A binder for this site has to cover greasy side chains set among charged ones, reaching leucine, isoleucine, valine and phenylalanine without cutting the neighbouring lysines, arginines and glutamates off from water. The surface, part helix and part loop, belongs to an archaeal rubrerythrin diiron-binding domain-containing protein.

Target sequence: MDEARDKISILVAAIEIERFGYEYYMQLSKCVKDERGSALFRGLARDEEMHRSMIESEIHRIQPDAKLSELKPLKRYAGLIPQKIFSENLQENCRSVEGEIKIIEVGIFVEDNSIRLYTDAASITSDSNVKALLERLAKWEEGHKKLLEENIHMLKLEGTWYGYVPILEG

Starting minibinder, 72 residues: NRNFSSMIANLEEFAADLEEEIDDVEAEIERIRASGGDSEEDEEEFEELEAQLALYQSFLANLRRLIERLRQ

Co-folded model of the target and the binder:
């Protein structure tokens, strides 16, 4: 129970999830040749980097001398964090519409799991600032999921990418 | 129509690792029950472990559905 309420270790888990999403989307941005498709993944990667920066700021607000390399994610979430990039041959996956749809479906899985992790973490933290941040992160990732779904829809209907639209939270 | 075999293999490895984590959590629950399991600390640990188990099982189900879709 003490680990479930350790706000720093919860935020470390969030950083690790955001870092994985950043790396996946950066990989996709270099894989997909269509300009709107590449822009989608560059935009998503930029959003993940912004999320990571916000989480780091919160960690340092709580503990100004924190060294991220020495921190560990809450045990509850450690097994949910992917340890390696999903594919060594990603370029082959990006050469057809069907392959492009499947790499987006992996992205939706990543976003679904981020939403699930952030929602669970928000439910167990008593710190109002950390809870609010986690709830905002979950909403941002819901926006990412919706954008990925729109791109799948366009690819299936037209063989074209919808592209990136900034995620607004109000 | 390139296959996704490398990605599927990595996702299956992730699923197997998660299954091992689930087994470990289940074993820890049984260990505490076998040792008496009634203290206030034990009750808190049960709650945390059961929540972790439920979260992991839900995550694994989603991962298996993704793997199935990629095979299609």
């Amino acid at each position: 129970m003490d680990e479930a309420r350790d706000k720093i270790s919860i935020l470390v888990a969030a950083i690790e999830i955001e870092r994985f999403g950043y790396e996946y989307y950066m990989q996709l941005s270099k894989c997909v040749k269509d300009e709107r498709g590449s822009a989608l993944f560059r935009g998503l990667a930029r959003d993940e980097e912004m999320h990571r920066s916000m989480i780091e700021s919160e960690i340092h607000r709580i503990q100004p001398d924190a060294k991220l390399s020495e921190l560990k994610p809450l045990k509850r979430y450690a097994g949910l964090i992917p340890q390696k990039i999903f594919s060594e041959n990603l370029q082959e996956n990006c050469r057809s519409v069907e392959g492009e749809i499947k790499i987006i479906e992996v992205g939706i899985f990543v976003e679904d799991n981020s939403i699930r992790l952030y929602t669970d973490a928000a439910s167990i933290t008593s710190d109002s600032n950390v809870k609010a941040l986690l709830e905002r992160l979950a909403k941002w990732e819901e926006g990412h999921k919706k954008l990925l779904e729109e791109n799948i829809h366009m690819l299936k209907l037209e063989g074209t990418w919808y592209g990136y639209v900034p995620i607004l939270e109000g | 129509n390139r296959n996704f075999s490398s990605m599927i293999a990595n996702l299956e490895e992730f699923a197997a690792d998660l299954e091992e984590e689930i087994d470990d959590v289940e074993a820890e629950i049984e260990r505490i029950r076998a040792s008496g399991g009634d203290s206030e600390e034990d009750e808190e640990e049960f709650e945390e472990l059961e929540a972790q188990l439920a979260l992991y099982q839900s995550f694994l189900a989603n991962l298996r559905r993704l793997i199935e879709r990629l095979r299609q």

All structures and outcomes here are computed, not measured. Each variant is made from, and compared with, the best sequence so far, called the working design.

With L11I+E47Q, binding is expected to stay about level. The binder's Leu11 has no steady partner, whereas isoleucine reaches the target's Phe86. Position 47 stays out of the interface. Contacts with target Lys84 and Glu105 are lost elsewhere, perhaps offsetting the gain, and neither mutation is kept.

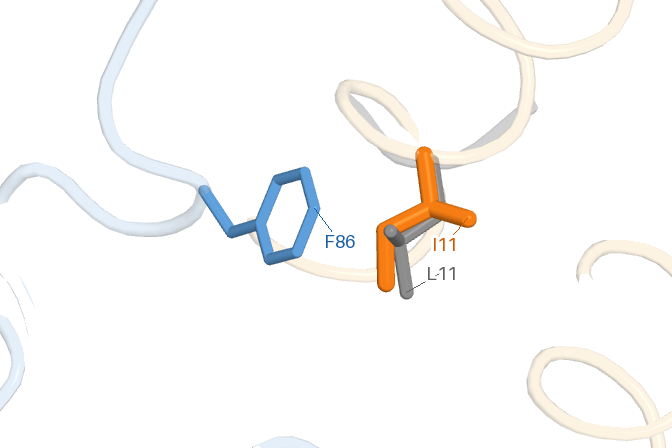
L11I beside target Phe86, with the old side chain gray, the new one orange and target residues blue. These views use one predicted model apiece and draw its polar contacts as dashes; the description keeps to bonds found in a majority of the models.

Set against the working design, E13Q+A51P is predicted to bind about the same. Glutamine gives up the salt bridge from binder Glu13 to target Lys84, while position 51 only grazes target Arg76 as either residue. The bridge seems to be worth little, and the working design stands.

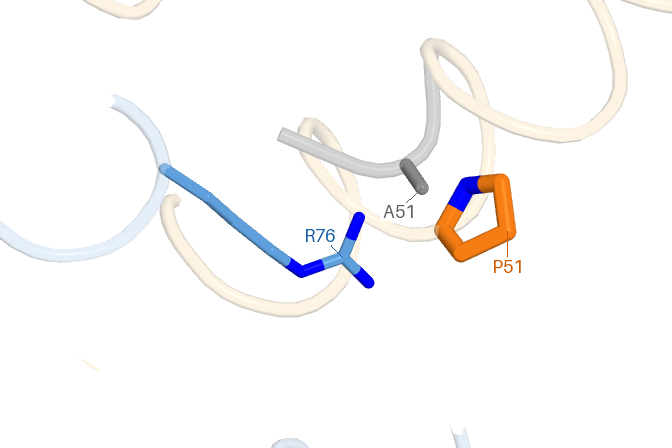
A51P near target Arg76.

Following L11I+L55A, modelled binding is essentially unaltered. Binder Leu55 nestles among target Tyr77, Leu80, Arg116 and Asp120, and alanine surrenders nearly all of that. Possibly in compensation, binder Ile11 meets target Ile85 and binder Glu48 forms a salt bridge with target Arg76. The pair is dropped.

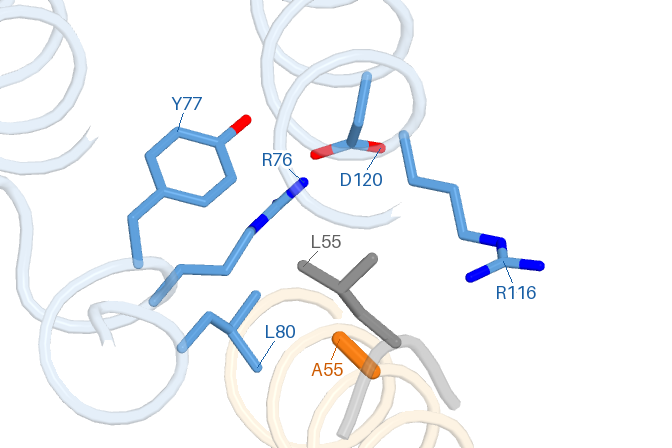
L55A with target Arg76, Tyr77, Leu80, Arg116 and Asp120.

The predicted effect of M7E+F14S is that binding gets neither stronger nor weaker. Glutamate keeps methionine's contact with target Ser87 and adds hydrogen bonds to it and to Asn93. Serine loses the phenylalanine's hold on target Leu80, Ile81 and Pro82. A polar gain may be balancing a hydrophobic loss, and neither is carried forward.

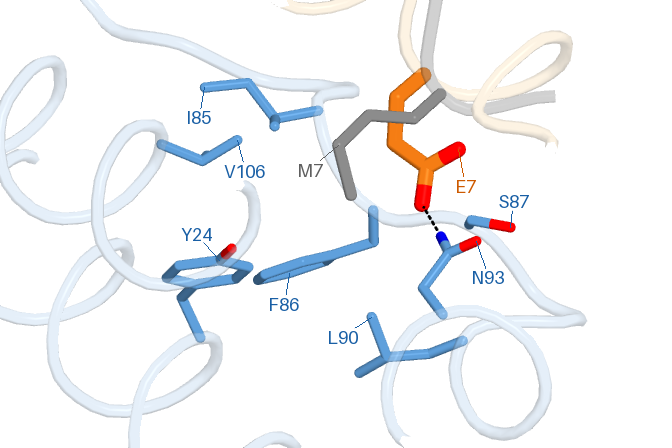
M7E near target Ile85, Phe86, Ser87 and Asn93.

Introduced into the working design, R2P+S58A produces a gain in predicted binding. Arg2, in the binder's opening loop, has no steady partner, but proline rests against target Gly99, and binder Asn3 gains a backbone hydrogen bond to target Asn93. At position 58, a hydrogen bond to target Arg116 gives way to simple packing. Proline may steady the loop and alanine the helix, though their contributions cannot be separated. Both join the working design.

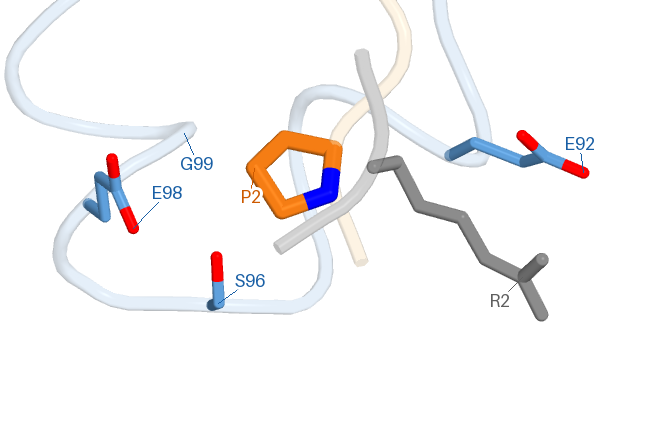
R2P with target Glu92, Ser96, Glu98 and Gly99.

The S6A+L55A form is modelled to grip the target about as tightly. Position 6 only brushes target Ser87 either way. Trimming binder Leu55 again sheds its packing, and again binder Glu48 pairs with target Arg76, which may cushion the loss. The working design keeps Ser6 and Leu55.

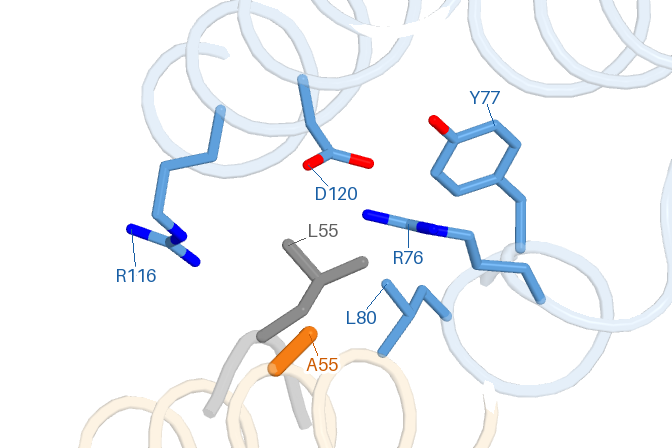
L55A amid target Arg76, Tyr77, Leu80, Arg116 and Asp120.

With F4Y+F14L, binding is expected to fall sharply. Binder Phe4 lies against target Asn93, Gly99, Lys102 and Ile103, but tyrosine holds only Asn93 and Lys102, and the recently gained contacts of binder Pro2 and Asn3 disappear. Leucine at 14 touches target Pro82 and Ile85. Since an earlier variant tolerates serine there, the likelier culprit is tyrosine's hydroxyl unseating the loop, though this pair cannot prove it. Both are discarded.

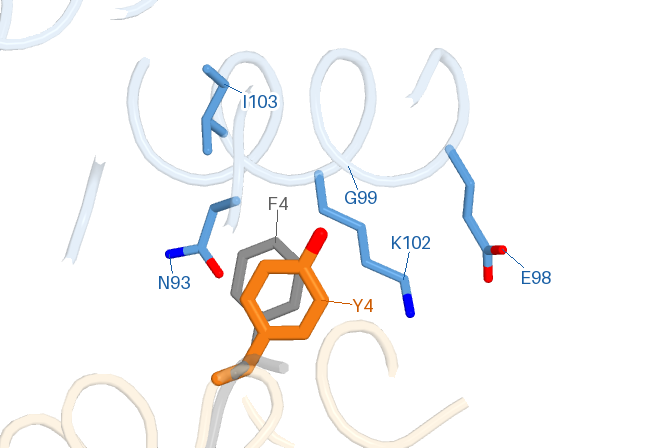
F4Y with target Asn93, Gly99, Lys102 and Ile103.

Against the working design, D17E+L63A is predicted to bind tighter. Neither acid at 17 has a steady target contact, and alanine at 63 mostly withdraws from target Phe109, so the mutated residues' own contacts do not explain the gain. Elsewhere, binder Leu11 now reaches that ring and binder Met7 meets target Ile85, suggesting that the first helix settles differently. Both mutations are kept.

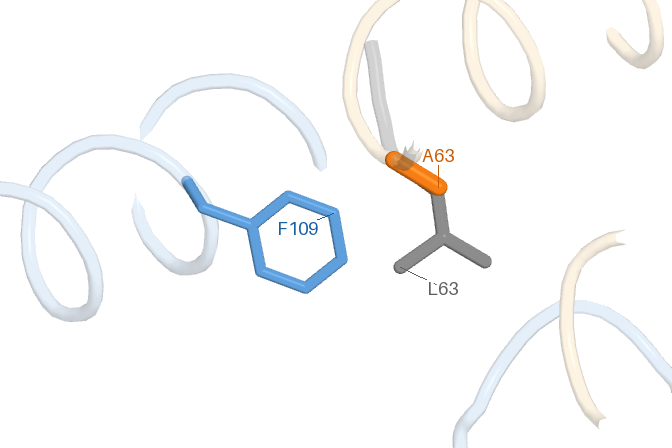
L63A beside target Phe109.

Following Y56H+R69Q, computed binding is little changed. Like tyrosine, histidine leans on target Leu80, though its hydrogen bond moves from the backbone of target Arg76 to that of Ala78. Glutamine at 69 still touches target Glu105 but forfeits the salt bridge, another apparently dispensable charge pair. The working design stays as it is.

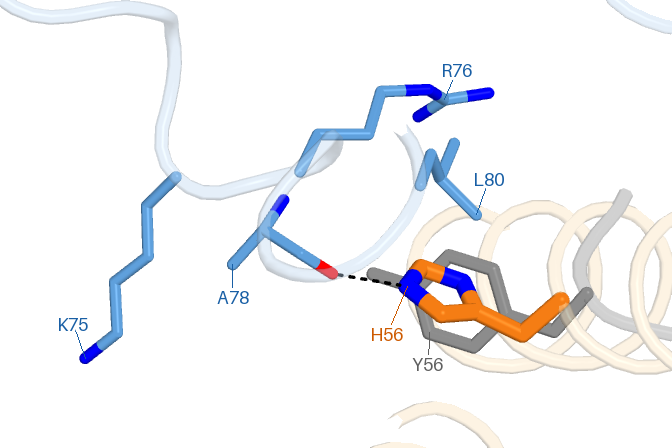
Y56H with target Lys75, Arg76, Ala78 and Leu80.

The expected effect of N1G+Q52T is no real shift in binding. The binder's first residue merely skims target Glu92 in both forms, while threonine replaces glutamine's packing against target Arg76 with a hydrogen bond. It looks like an even trade and is not adopted.

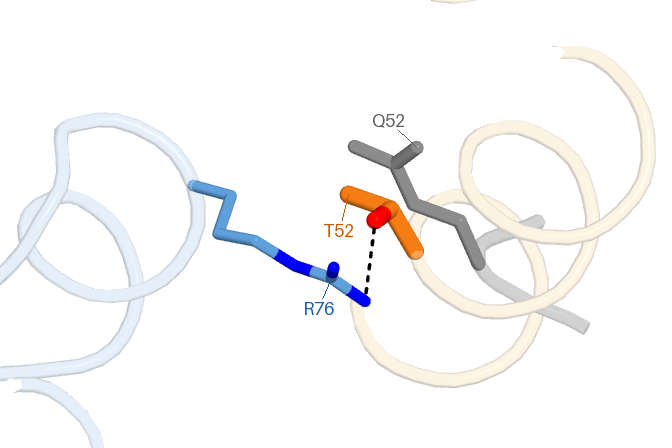
Q52T beside target Arg76.

Placed in the working design, F14L+L70M produces a loss in predicted binding. Leucine at 14 retains target Pro82 but lets go of Leu80, and methionine at 70 retains target Lys102 but lets go of Val106. Both swaps preserve greasiness, so shape is probably what matters, at one position or both. Neither is kept.

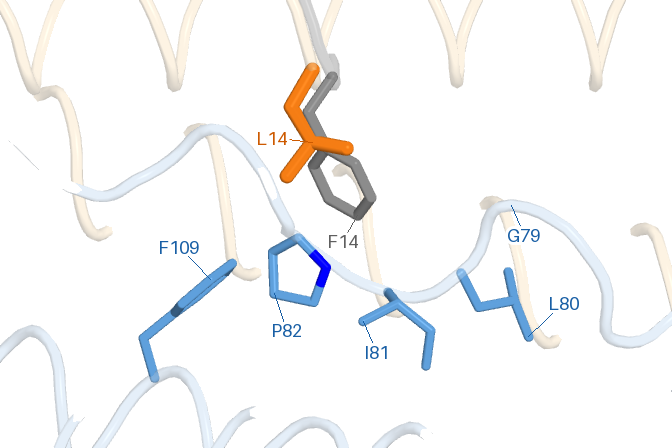
F14L near target Leu80, Ile81, Pro82 and Phe109.

The E13D+E48Q form is computed to hold the target about as tightly. By now position 13 has no steady partner with either acid, and position 48 makes only glancing contact with target Arg76, charged or not. The interface is effectively the same, and the pair is left behind.

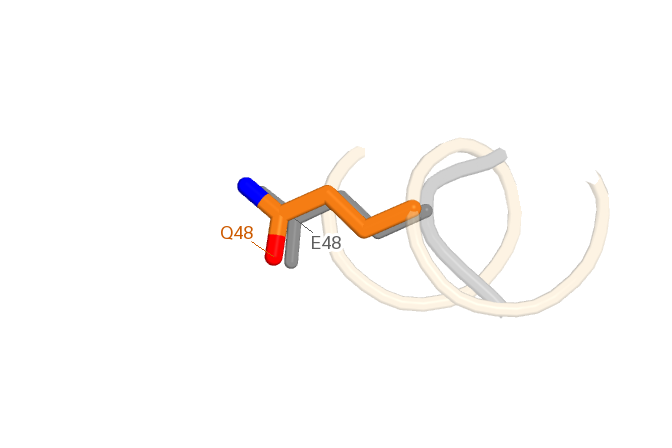
E48Q, with no target residue close enough to draw.

With M7K+F59Y, binding is expected to drop steeply. Lysine exchanges methionine's packing against target Ile85 and Val106 for a salt bridge to Glu88. Tyrosine keeps phenylalanine's neighbours and adds a hydrogen bond to the backbone of target Asn113, but nearby binder Leu55 loses target Leu80 and Asp120. The new polar bonds apparently fail to repay the lost packing. Either mutation could be responsible, and both are rejected.

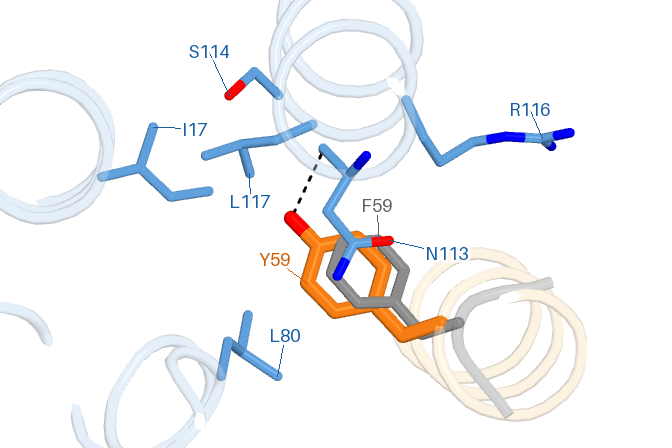
F59Y among target Leu80, Asn113, Arg116 and Leu117.

Compared with the working design, L55N+L70A is predicted to bind far more weakly. Asparagine replaces leucine's broad packing with hydrogen bonds to target Arg116 and Asp120. Alanine at 70 keeps the backbone hydrogen bond to target Lys102 but no longer lies against that residue or Val106. The earlier tolerance of L55A points toward position 70, although a polar residue at 55 could carry its own cost. Both leucines stay.

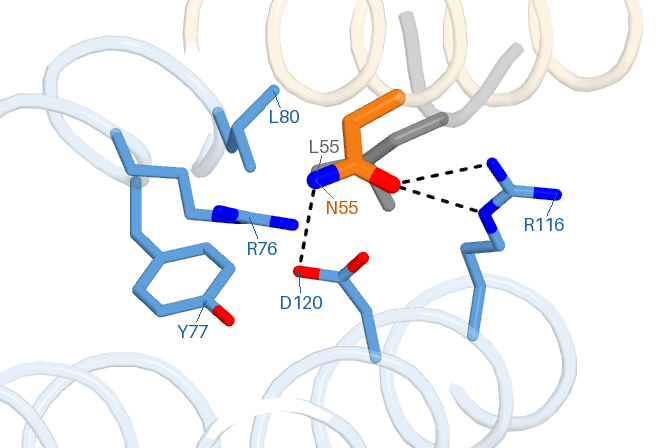
L55N with target Tyr77, Leu80, Arg116 and Asp120.

Following L66F+R69K, modelled binding is greatly reduced. Phenylalanine touches target Glu105, Val106 and Phe109 just as leucine does, and lysine preserves the salt bridge to Glu105, so these contacts reveal little. However, binder Leu70 loses target Val106, hinting that the bulkier ring props the helix end away. The variant is set aside.

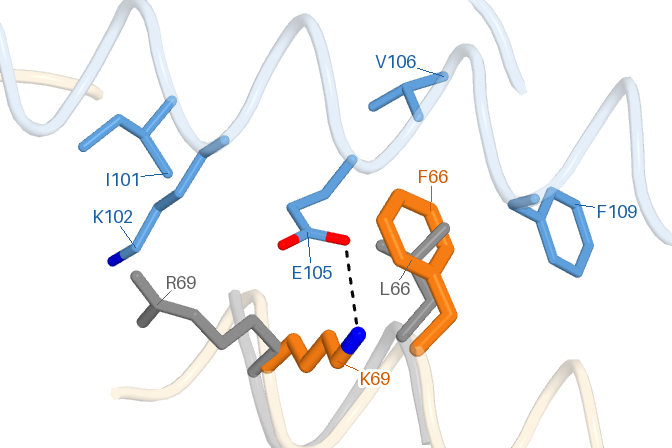
L66F+R69K with target Lys102, Glu105, Val106 and Phe109.

The best design overall carries R2P+D17E+S58A+L63A and is predicted to bind more tightly than the start, with a confidently modelled interface.

Final sequence: NPNFSSMIANLEEFAAELEEEIDDVEAEIERIRASGGDSEEDEEEFEELEAQLALYQAFLANARRLIERLRQ

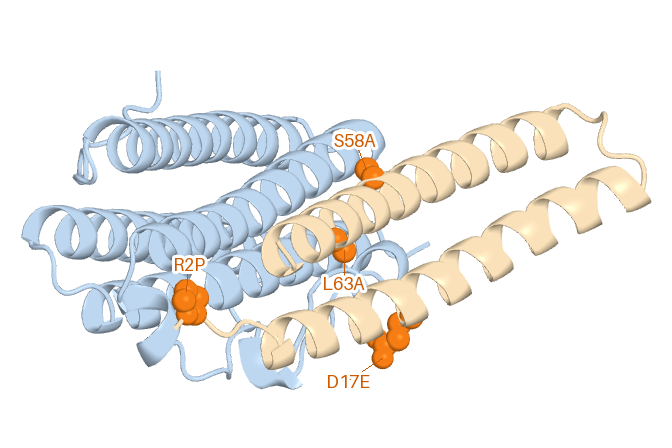
The final complex, with the target pale blue, the binder pale orange and side chains that differ from the start as orange spheres.

Because the mutations come in pairs, lessons about single positions remain inferences. The predictions favor closely fitted hydrophobic side chains: binder Phe4 against target Gly99 and Ile103, binder Met7 against target Ile85, binder Phe59 against target Leu80, and binder Leu66 and Leu70 around target Val106. Every variant that breaks the contact between position 70 and that valine fares worse. They also favor proline at 2 with alanine at 58, and glutamate at 17 with alanine at 63.

Binder positions 13, 48, 52 and 56 appear forgiving, and 55 tolerates alanine. The changes to avoid are those seen in the predicted losses: added hydroxyls at 4 or 59, lysine at 7, leucine at 14, asparagine at 55, extra bulk at 66 and replacement of the leucine at 70. Despite this target's many charges, trading packing for a hydrogen bond or salt bridge brings no predicted gain in these variants.